# Single and paired changes to a nanobody against L-rhamnose mutarotase

Target, L-rhamnose mutarotase from Microbacterium: MITVGRRTRIRPGHEADYARIHARVPEAVASAIHRSGVVRWHIWLDGSTLFHSIDTTAGYAAFLDEIGALGPVDPAWDAVIADLLESGPDDDRVLELVWALDDAGQHGGVQP

Starting nanobody (VHH): EVQLVESGGGLVQAGGSLRLSCVASGIGSNIDYMAWYRQPPGNERDWVATIARRGIVYADSVKGRFTVSRDNAKNTLYLQMNSLEPEDTATYYCWDIGRKIWGQGTLVTVSS

The two are predicted to dock like this:
């Protein structure tokens, strides 16, 4: 299992809308995410910033390839998400893993 | 409880125009995040447009012919349909994205 950290940003003034709307995503979207190799996806909100923890079976790149190959699953949902989130160059980033601890021990972060 | 009521459907000749309305009512109702869908006879519902706070996104099949507008004072969403074609024949529904509520639909029939 490969865990990815991701940070996105809510457009200012849309935080309550995001929390309400994203409390439940369309079933087809959730199903597509699962079929594309995501085991677990948590999203935390801090101010306008969203922190994501995504557990994948084959890695984030494989997930993106698989879900992209499905084509648009729910265009209406895509349009809503595009309205709620900032889309600038600094507003959606895969985060650098610094440290992890599990039952097997400690694991280092960034791979040079 | 929020309710959505569509109206304005009917029979129209190819090349003609219609304007549909969707009135949202009930405590807490608003039209900030809405969608128009249509269901052709014997087919699944197809996405037509998504309406959000920052703007409106249209399906390619209706872009340039259909225009969405809203009247927040009347809590009403409109779909202006121009240059209608027989393939636009469908029952048209409005959808509250956050509350996951459908209207009852209004039938549009475009004759050749």
């Amino acid at each position: 299992m490969i865990t990815v950290g991701r940070r996105t940003r809510i457009r200012p003034g849309h935080e309550a809308d995001y929390a309400r709307i994203h409390a439940r995503v369309p079933e087809a979207v959730a199903s597509a995410i699962h079929r594309s190799g995501v085991v677990r996806w948590h999203i935390w909100l801090d101010g306008s910033t969203l922190f994501h923890s995504i557990d994948t079976t084959a890695g984030y790149a494989a997930f993106l390839d698989e879900i992209g190959a499905l084509g648009p699953v729910d265009p209406a949902w895509d349009a809503v998400i595009a309205d709620l989130l900032e889309s600038g160059p600094d507003d959606d980033r895969v985060l650098e893993l610094v440290w992890a601890l599990d039952d097997a021990g400690q694991h280092g972060g960034v791979q040079p | 409880e929020v309710q959505l009521v569509e109206s304005g459907g009917g029979l129209v000749q190819a090349g003609g125009s219609l304007r549909l309305s969707c009135v949202a009512s009930g405590i807490g109702s608003n039209i900030d995040y809405m969608a128009w869908y249509r269901q052709p006879p014997g087919n699944e519902r197809d996405w037509v447009a998504t309406i959000a706070r920052r703007g409106i996104v249209y399906a390619d099949s209706v872009k340039g012919r259909f225009t969405v507008s809203r009247d927040n004072a009347k809590n009403t969403l409109y779909l202006q349909m121009n240059s209608l074609e027989p393939e636009d024949t469908a029952t048209y529904y409005c959808w509250d994205i956050g509350r996951k509520i459908w209207g009852q639909g209004t039938l549009v029939t475009v004759s050749s």

The site was a mostly helical patch of the target, with I21, A76, W77, A79, V80 and L84 offering nonpolar surface and R11, H14, D17, R20, R24 and D83 supplying polar groups. The nanobody, numbered sequentially along its chain, met it with all three CDRs and with framework W47, which rested on target P75 and A76. All structures and outcomes here were predicted by computer, and binding was never measured.

## Trial 1: Y33→F

Y33→F in CDR1 weakened predicted binding. Y33 had lain against target D17, I21, D83 and L84 and hydrogen-bonded to D83. Phenylalanine kept the other contacts but lost D83, and binder R53 lost its bond to the target G13 backbone. The hydroxyl probably helped anchor the ring.

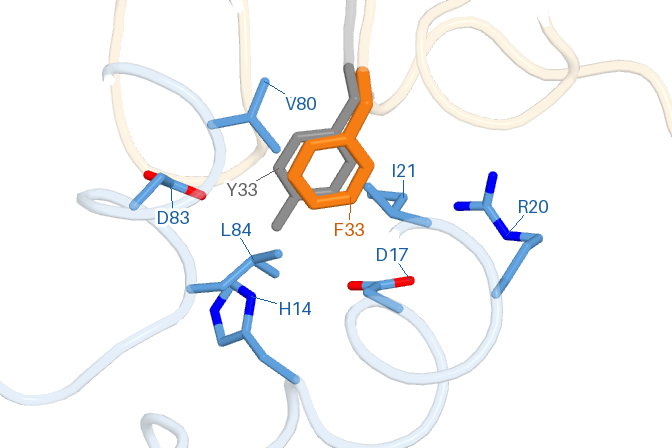
Y33→F with target D17, I21, D83 and L84, the old side chain in gray, the new in orange and target residues in blue. Here and below, any dashes link polar atoms that lie close in one sampled model; the text follows the consensus of the predictions, so the two can differ.

## Trial 2: A52→T

With A52→T in CDR2, predicted binding was much weaker. Alanine had sat against target D83, whereas the variant could not be placed reliably. There may have been too little room for a branched side chain.

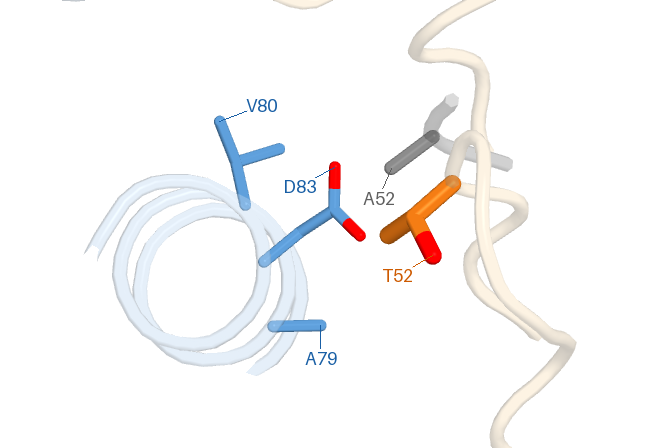
A52→T with target A79, V80 and D83.

## Trial 3: V57→G

Predicted binding fell sharply with V57→G in CDR2. Valine had covered target A79, and without it the binding geometry became uncertain. Glycine removes that nonpolar contact and loosens the backbone, either of which could have mattered.

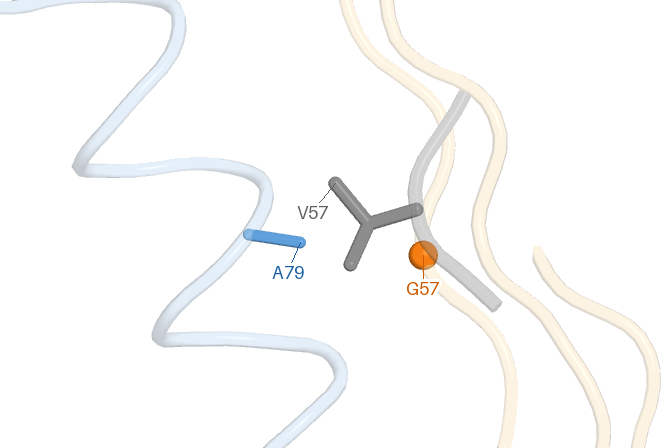
V57→G with target A79.

## Trial 4: R54→W

R54→W in CDR2 gave far weaker predicted binding and no dependable complex. Despite the like charge of target R11, arginine had lain against both R11 and D83, with its backbone bonded to D83. A rigid, bulky ring perhaps suited this charged spot poorly.

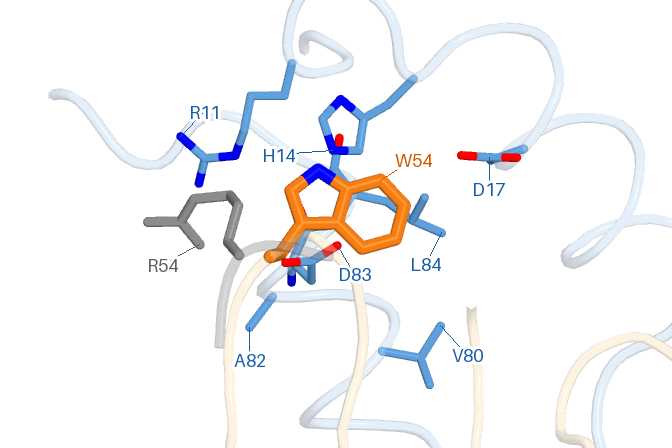
R54→W, overlaid on the earlier design's pose, with target R11, A82 and D83.

## Trial 5: R54→K/R99→Q

The pair R54→K/R99→Q weakened predicted binding. Lysine preserved the charge beside target D83, and glutamine removed a CDR3 charge close to target R20. Both looked mild, yet the modelled arrangement was unreliable, and the loss could not be assigned to either.

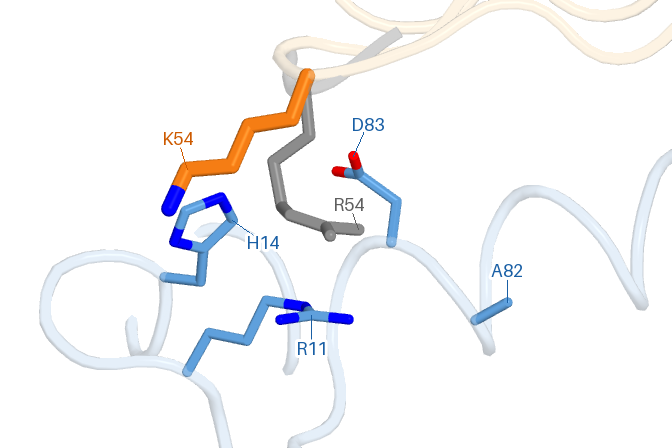
R54→K with target R11, A82 and D83.

## Trial 6: R53→N

Much weaker predicted binding followed R53→N in CDR2. Arginine had formed a salt bridge with target D17, touched H14 and bonded to the G13 backbone. Asparagine is too short to reproduce that reach, but with no trustworthy pose the cause remained open.

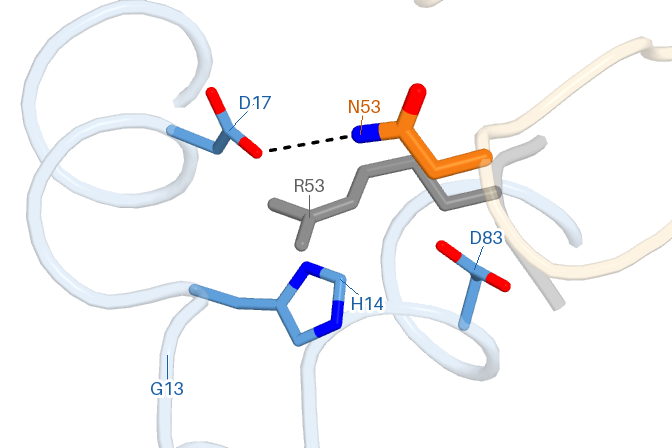
R53→N with target G13, H14 and D17.

## Trial 7: G98→S

G98→S in CDR3 left predicted binding about the same. Glycine had only grazed target R20 and I21, while serine contacted both and hydrogen-bonded to R20. The added contacts brought no clear benefit, so the starting design remained the current lead.

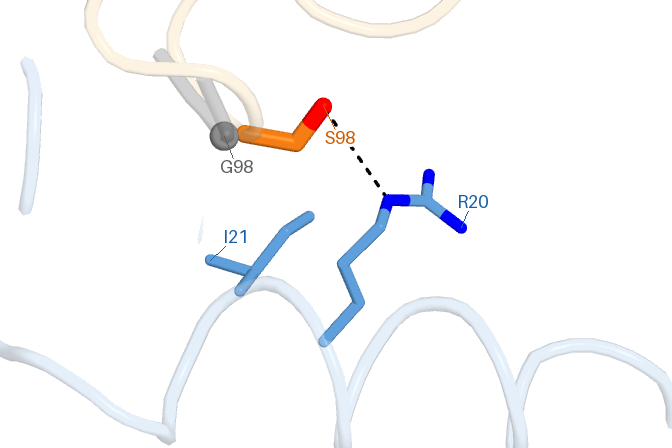
G98→S with target R20 and I21.

## Trial 8: R54→F/G98→R

Under R54→F/G98→R, predicted binding dropped steeply, and the complex was poorly defined. Position 54 again traded its charge beside target D83 for a ring, while position 98 gained a positive charge near target R20. Either could have been unfavorable.

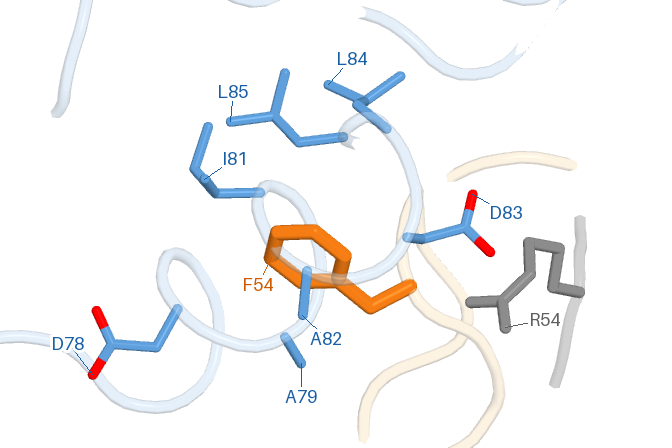
R54→F, overlaid on the earlier design's pose, with target A82, D83 and L84.

## Trial 9: T50→V

T50→V in CDR2 strengthened predicted binding. Threonine had touched target A79, and valine reached A76 as well. Exchanging a hydroxyl for a methyl at nearly constant size probably suited these two nonpolar alanines. This variant became the current lead.

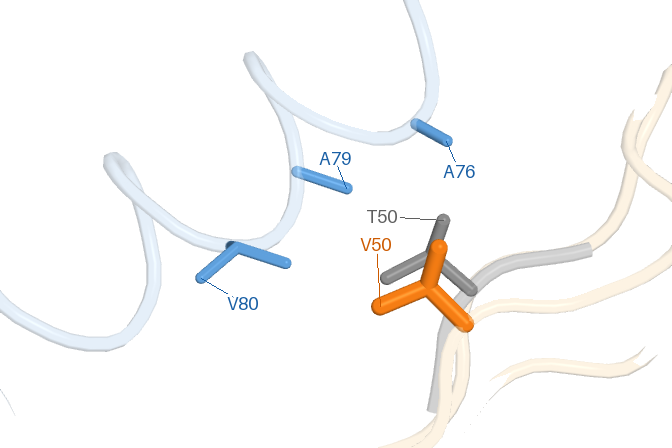
T50→V with target A76 and A79.

## Trial 10: R53→D

Predicted binding grew stronger with R53→D. Aspartate gave up the target G13 and D17 contacts but formed a salt bridge with R11, hydrogen-bonded to H14 and bonded through its backbone to D83. Binder R54 gained a bond to the D83 backbone, while V50 lost touch with A79.

The new polar network apparently outweighed having an acid close to target D83. The change was carried forward with V50.

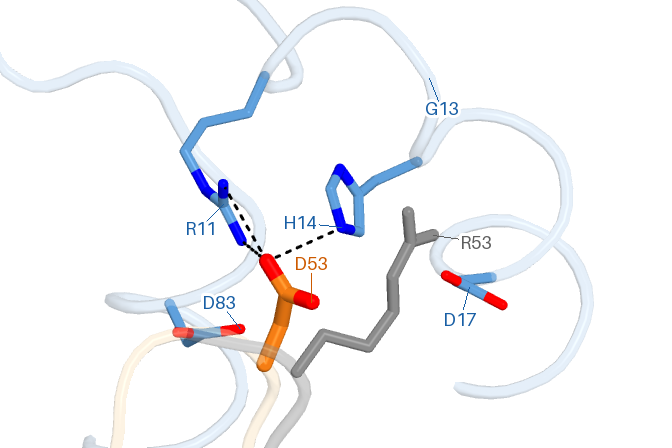
R53→D with target R11, G13, H14, D17 and D83.

## Trial 11: D53→E

D53→E made predicted binding weaker than the current lead's. Glutamate kept the same interactions with target R11, H14 and D83, and binder Y33 and V50 even gained contacts with V80 and A79, respectively. The contacts did not explain the loss, though a longer side chain may cost more to hold in place.

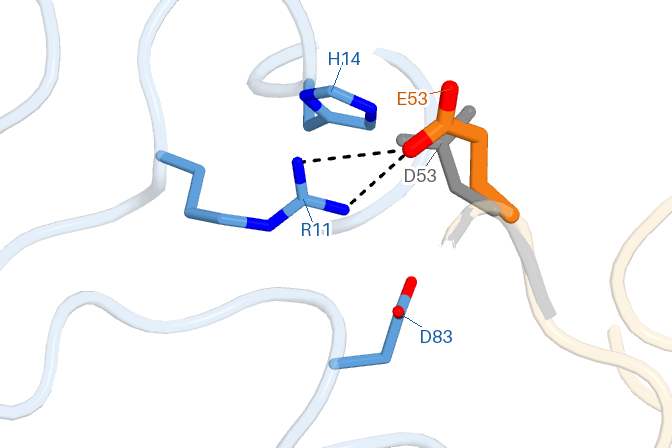
D53→E with target R11, H14 and D83.

## Trial 12: D53→L/R99→P

Combining D53→L/R99→P left predicted binding far weaker. Leucine still touched target H14, but the salt bridge to R11 and the hydrogen bonds to H14 and D83 were gone. Proline removed the like charge near target R20 and scarcely met it. Both the lost polar network and a constrained CDR3 backbone were plausible causes.

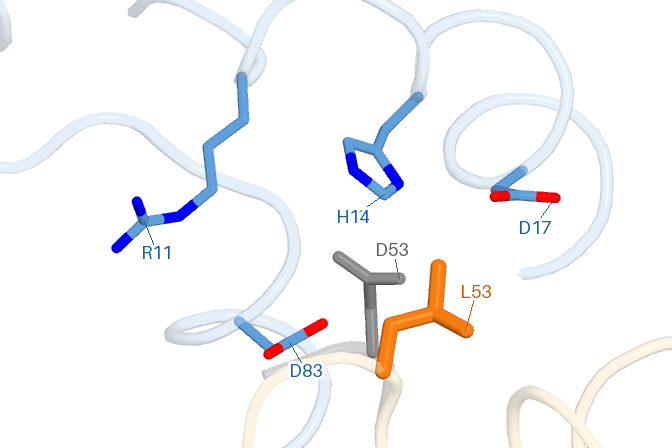
D53→L with target R11, H14 and D83.

## Trial 13: I97→F/G98→H

I97→F/G98→H in CDR3 yielded stronger predicted binding. Isoleucine had touched only target V80, whereas phenylalanine spread across I21, A76, W77 and V80. Histidine, in place of a glycine that made little contact, lay against D17, R20 and I21 and hydrogen-bonded to D17.

Binder Y33 also picked up target V80, V50 regained A79, and K100 moved its backbone partner from R24 to R20. The two rings seemed to fill underused space, although their contributions were not separated. Both joined the current lead.

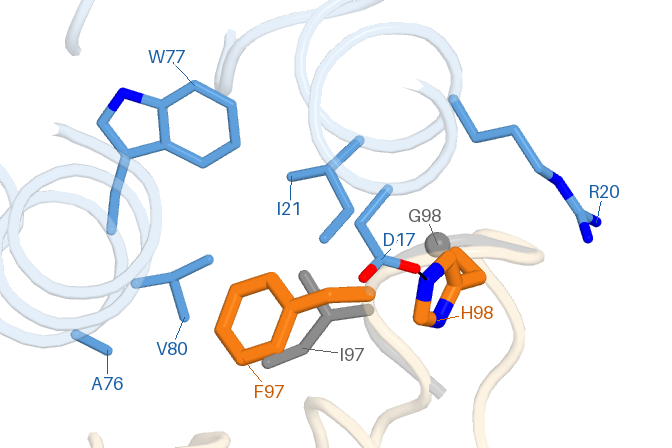
I97→F/G98→H with target D17, R20, I21, A76, W77 and V80.

## Trial 14: Y33→S/D53→N

Predicted binding was far weaker after Y33→S/D53→N, and no credible pose emerged. In the current lead, Y33 bonded to target H14 and D83 and lay against D17, I21, V80, D83 and L84, a span beyond serine's reach. Asparagine meanwhile removed the charge that had paired with target R11.

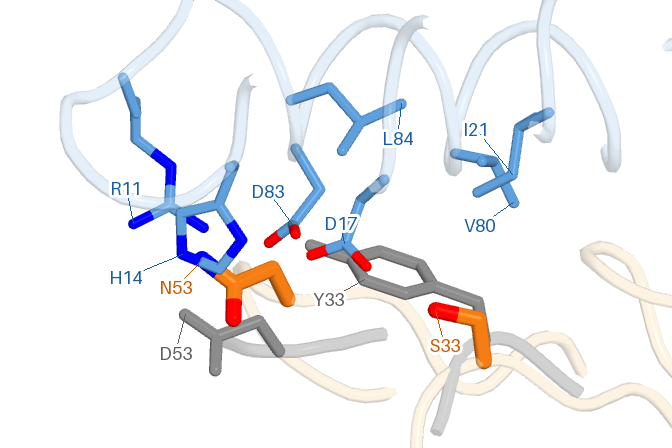
Y33→S/D53→N, overlaid on the earlier design's pose, with target R11, H14, I21, V80 and D83.

## Trial 15: D53→T

D53→T made no appreciable difference to predicted binding. Threonine replaced the salt bridge with hydrogen bonds to target R11 and D83, stayed against H14 and kept the backbone bond to D83. Relief of the repulsion from D83 may have offset the lost charge pair. The current lead kept aspartate.

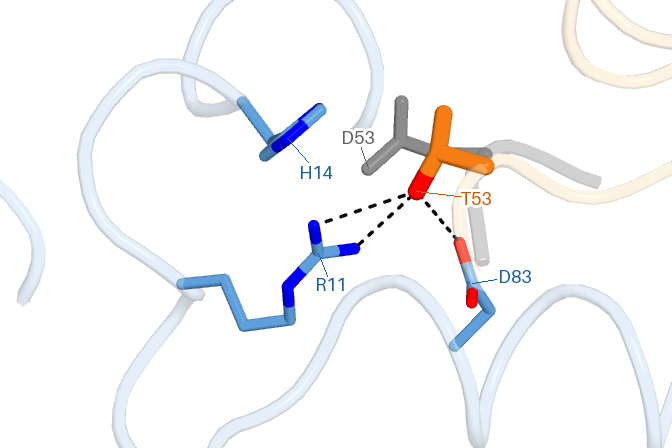
D53→T with target R11, H14 and D83.

## Trial 16: D53→N

With D53→N alone, predicted binding held steady, and the change was not kept. Asparagine hydrogen-bonded to target R11 and retained the H14 contact and the backbone bond to D83. This pointed to Y33→S as the main cause of the loss in trial 14.

Asparagine had fared badly in trial 6, before V50, F97 and H98 were present. Its effect therefore seemed to depend on the rest of the interface.

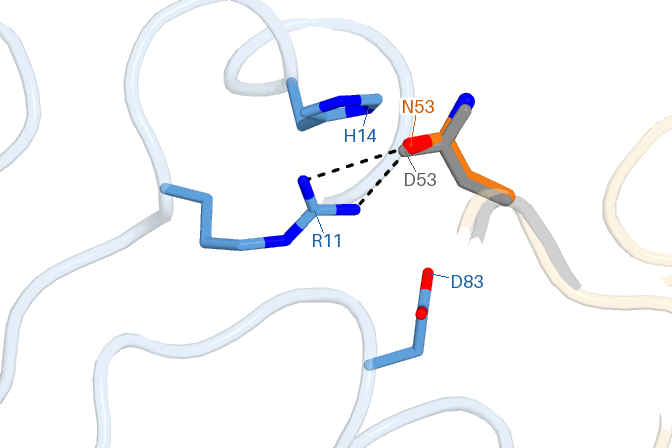
D53→N with target R11, H14 and D83.

## Trial 17: R99→I

R99→I left predicted binding essentially unchanged and was not adopted. Isoleucine removed the positive charge near target R20 but only brushed that residue, suggesting that the apparent repulsion had cost little.

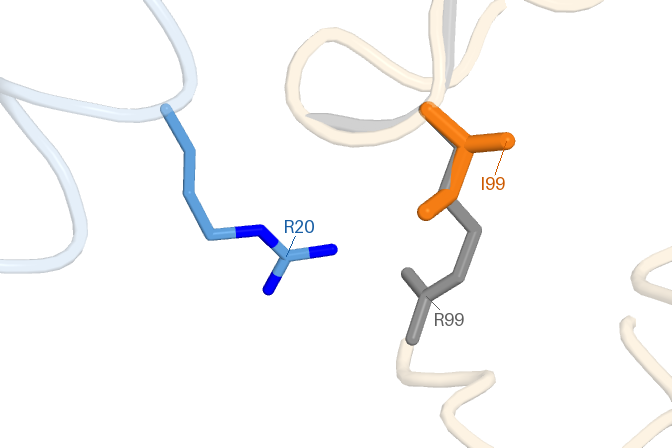
R99→I with target R20.

## The final design

The best design came from trial 13 and carried T50→V/R53→D/I97→F/G98→H. Its predicted binding was far stronger than that of the starting nanobody, and its interface was modelled with confidence.

Final sequence: EVQLVESGGGLVQAGGSLRLSCVASGIGSNIDYMAWYRQPPGNERDWVAVIADRGIVYADSVKGRFTVSRDNAKNTLYLQMNSLEPEDTATYYCWDFHRKIWGQGTLVTVSS

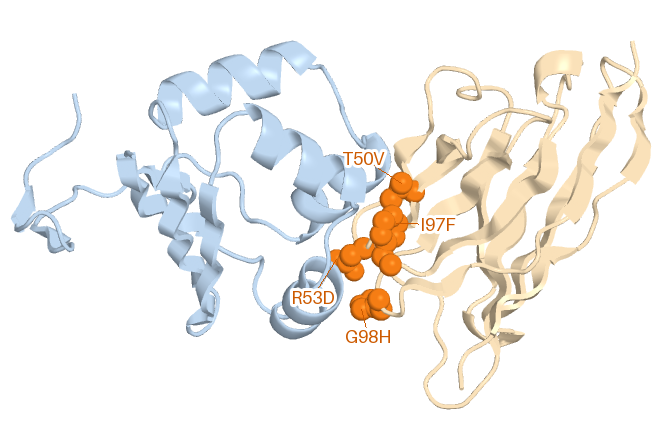
The final complex, with the target in pale blue, the binder in pale orange and side chains that differ from the start as orange spheres.

## What this target wants from a binder

The predictions favored nonpolar cover for the target's helical surface, with binder V50 on A76 and A79, V57 on A79 and the unvaried W47 on P75 and A76. Binder Y33 appeared to need both its ring and its hydroxyl, spanning target I21, V80 and L84 while bonding to H14 and D83. In CDR3, F97 and H98 were favored as a pair, one on the hydrophobic patch around target W77 and the other reaching D17.

Around target D83, the predictions favored a small residue at binder position 52 and arginine at 54, which in the final design formed a salt bridge with D83 and bonded to the A82 and D83 backbones. Position 53 was best served by a short polar side chain reaching target R11, with aspartate, threonine and asparagine comparable once the other changes were in place.

The predictions argued against trimming binder Y33 or V57, enlarging A52, putting an aromatic ring at 54 or lengthening D53 to glutamate. Leucine at 53 and proline at 99 were disfavored together. Adding a hydrogen bond with serine at 98 or removing a like charge with isoleucine at 99 was not enough to strengthen predicted binding.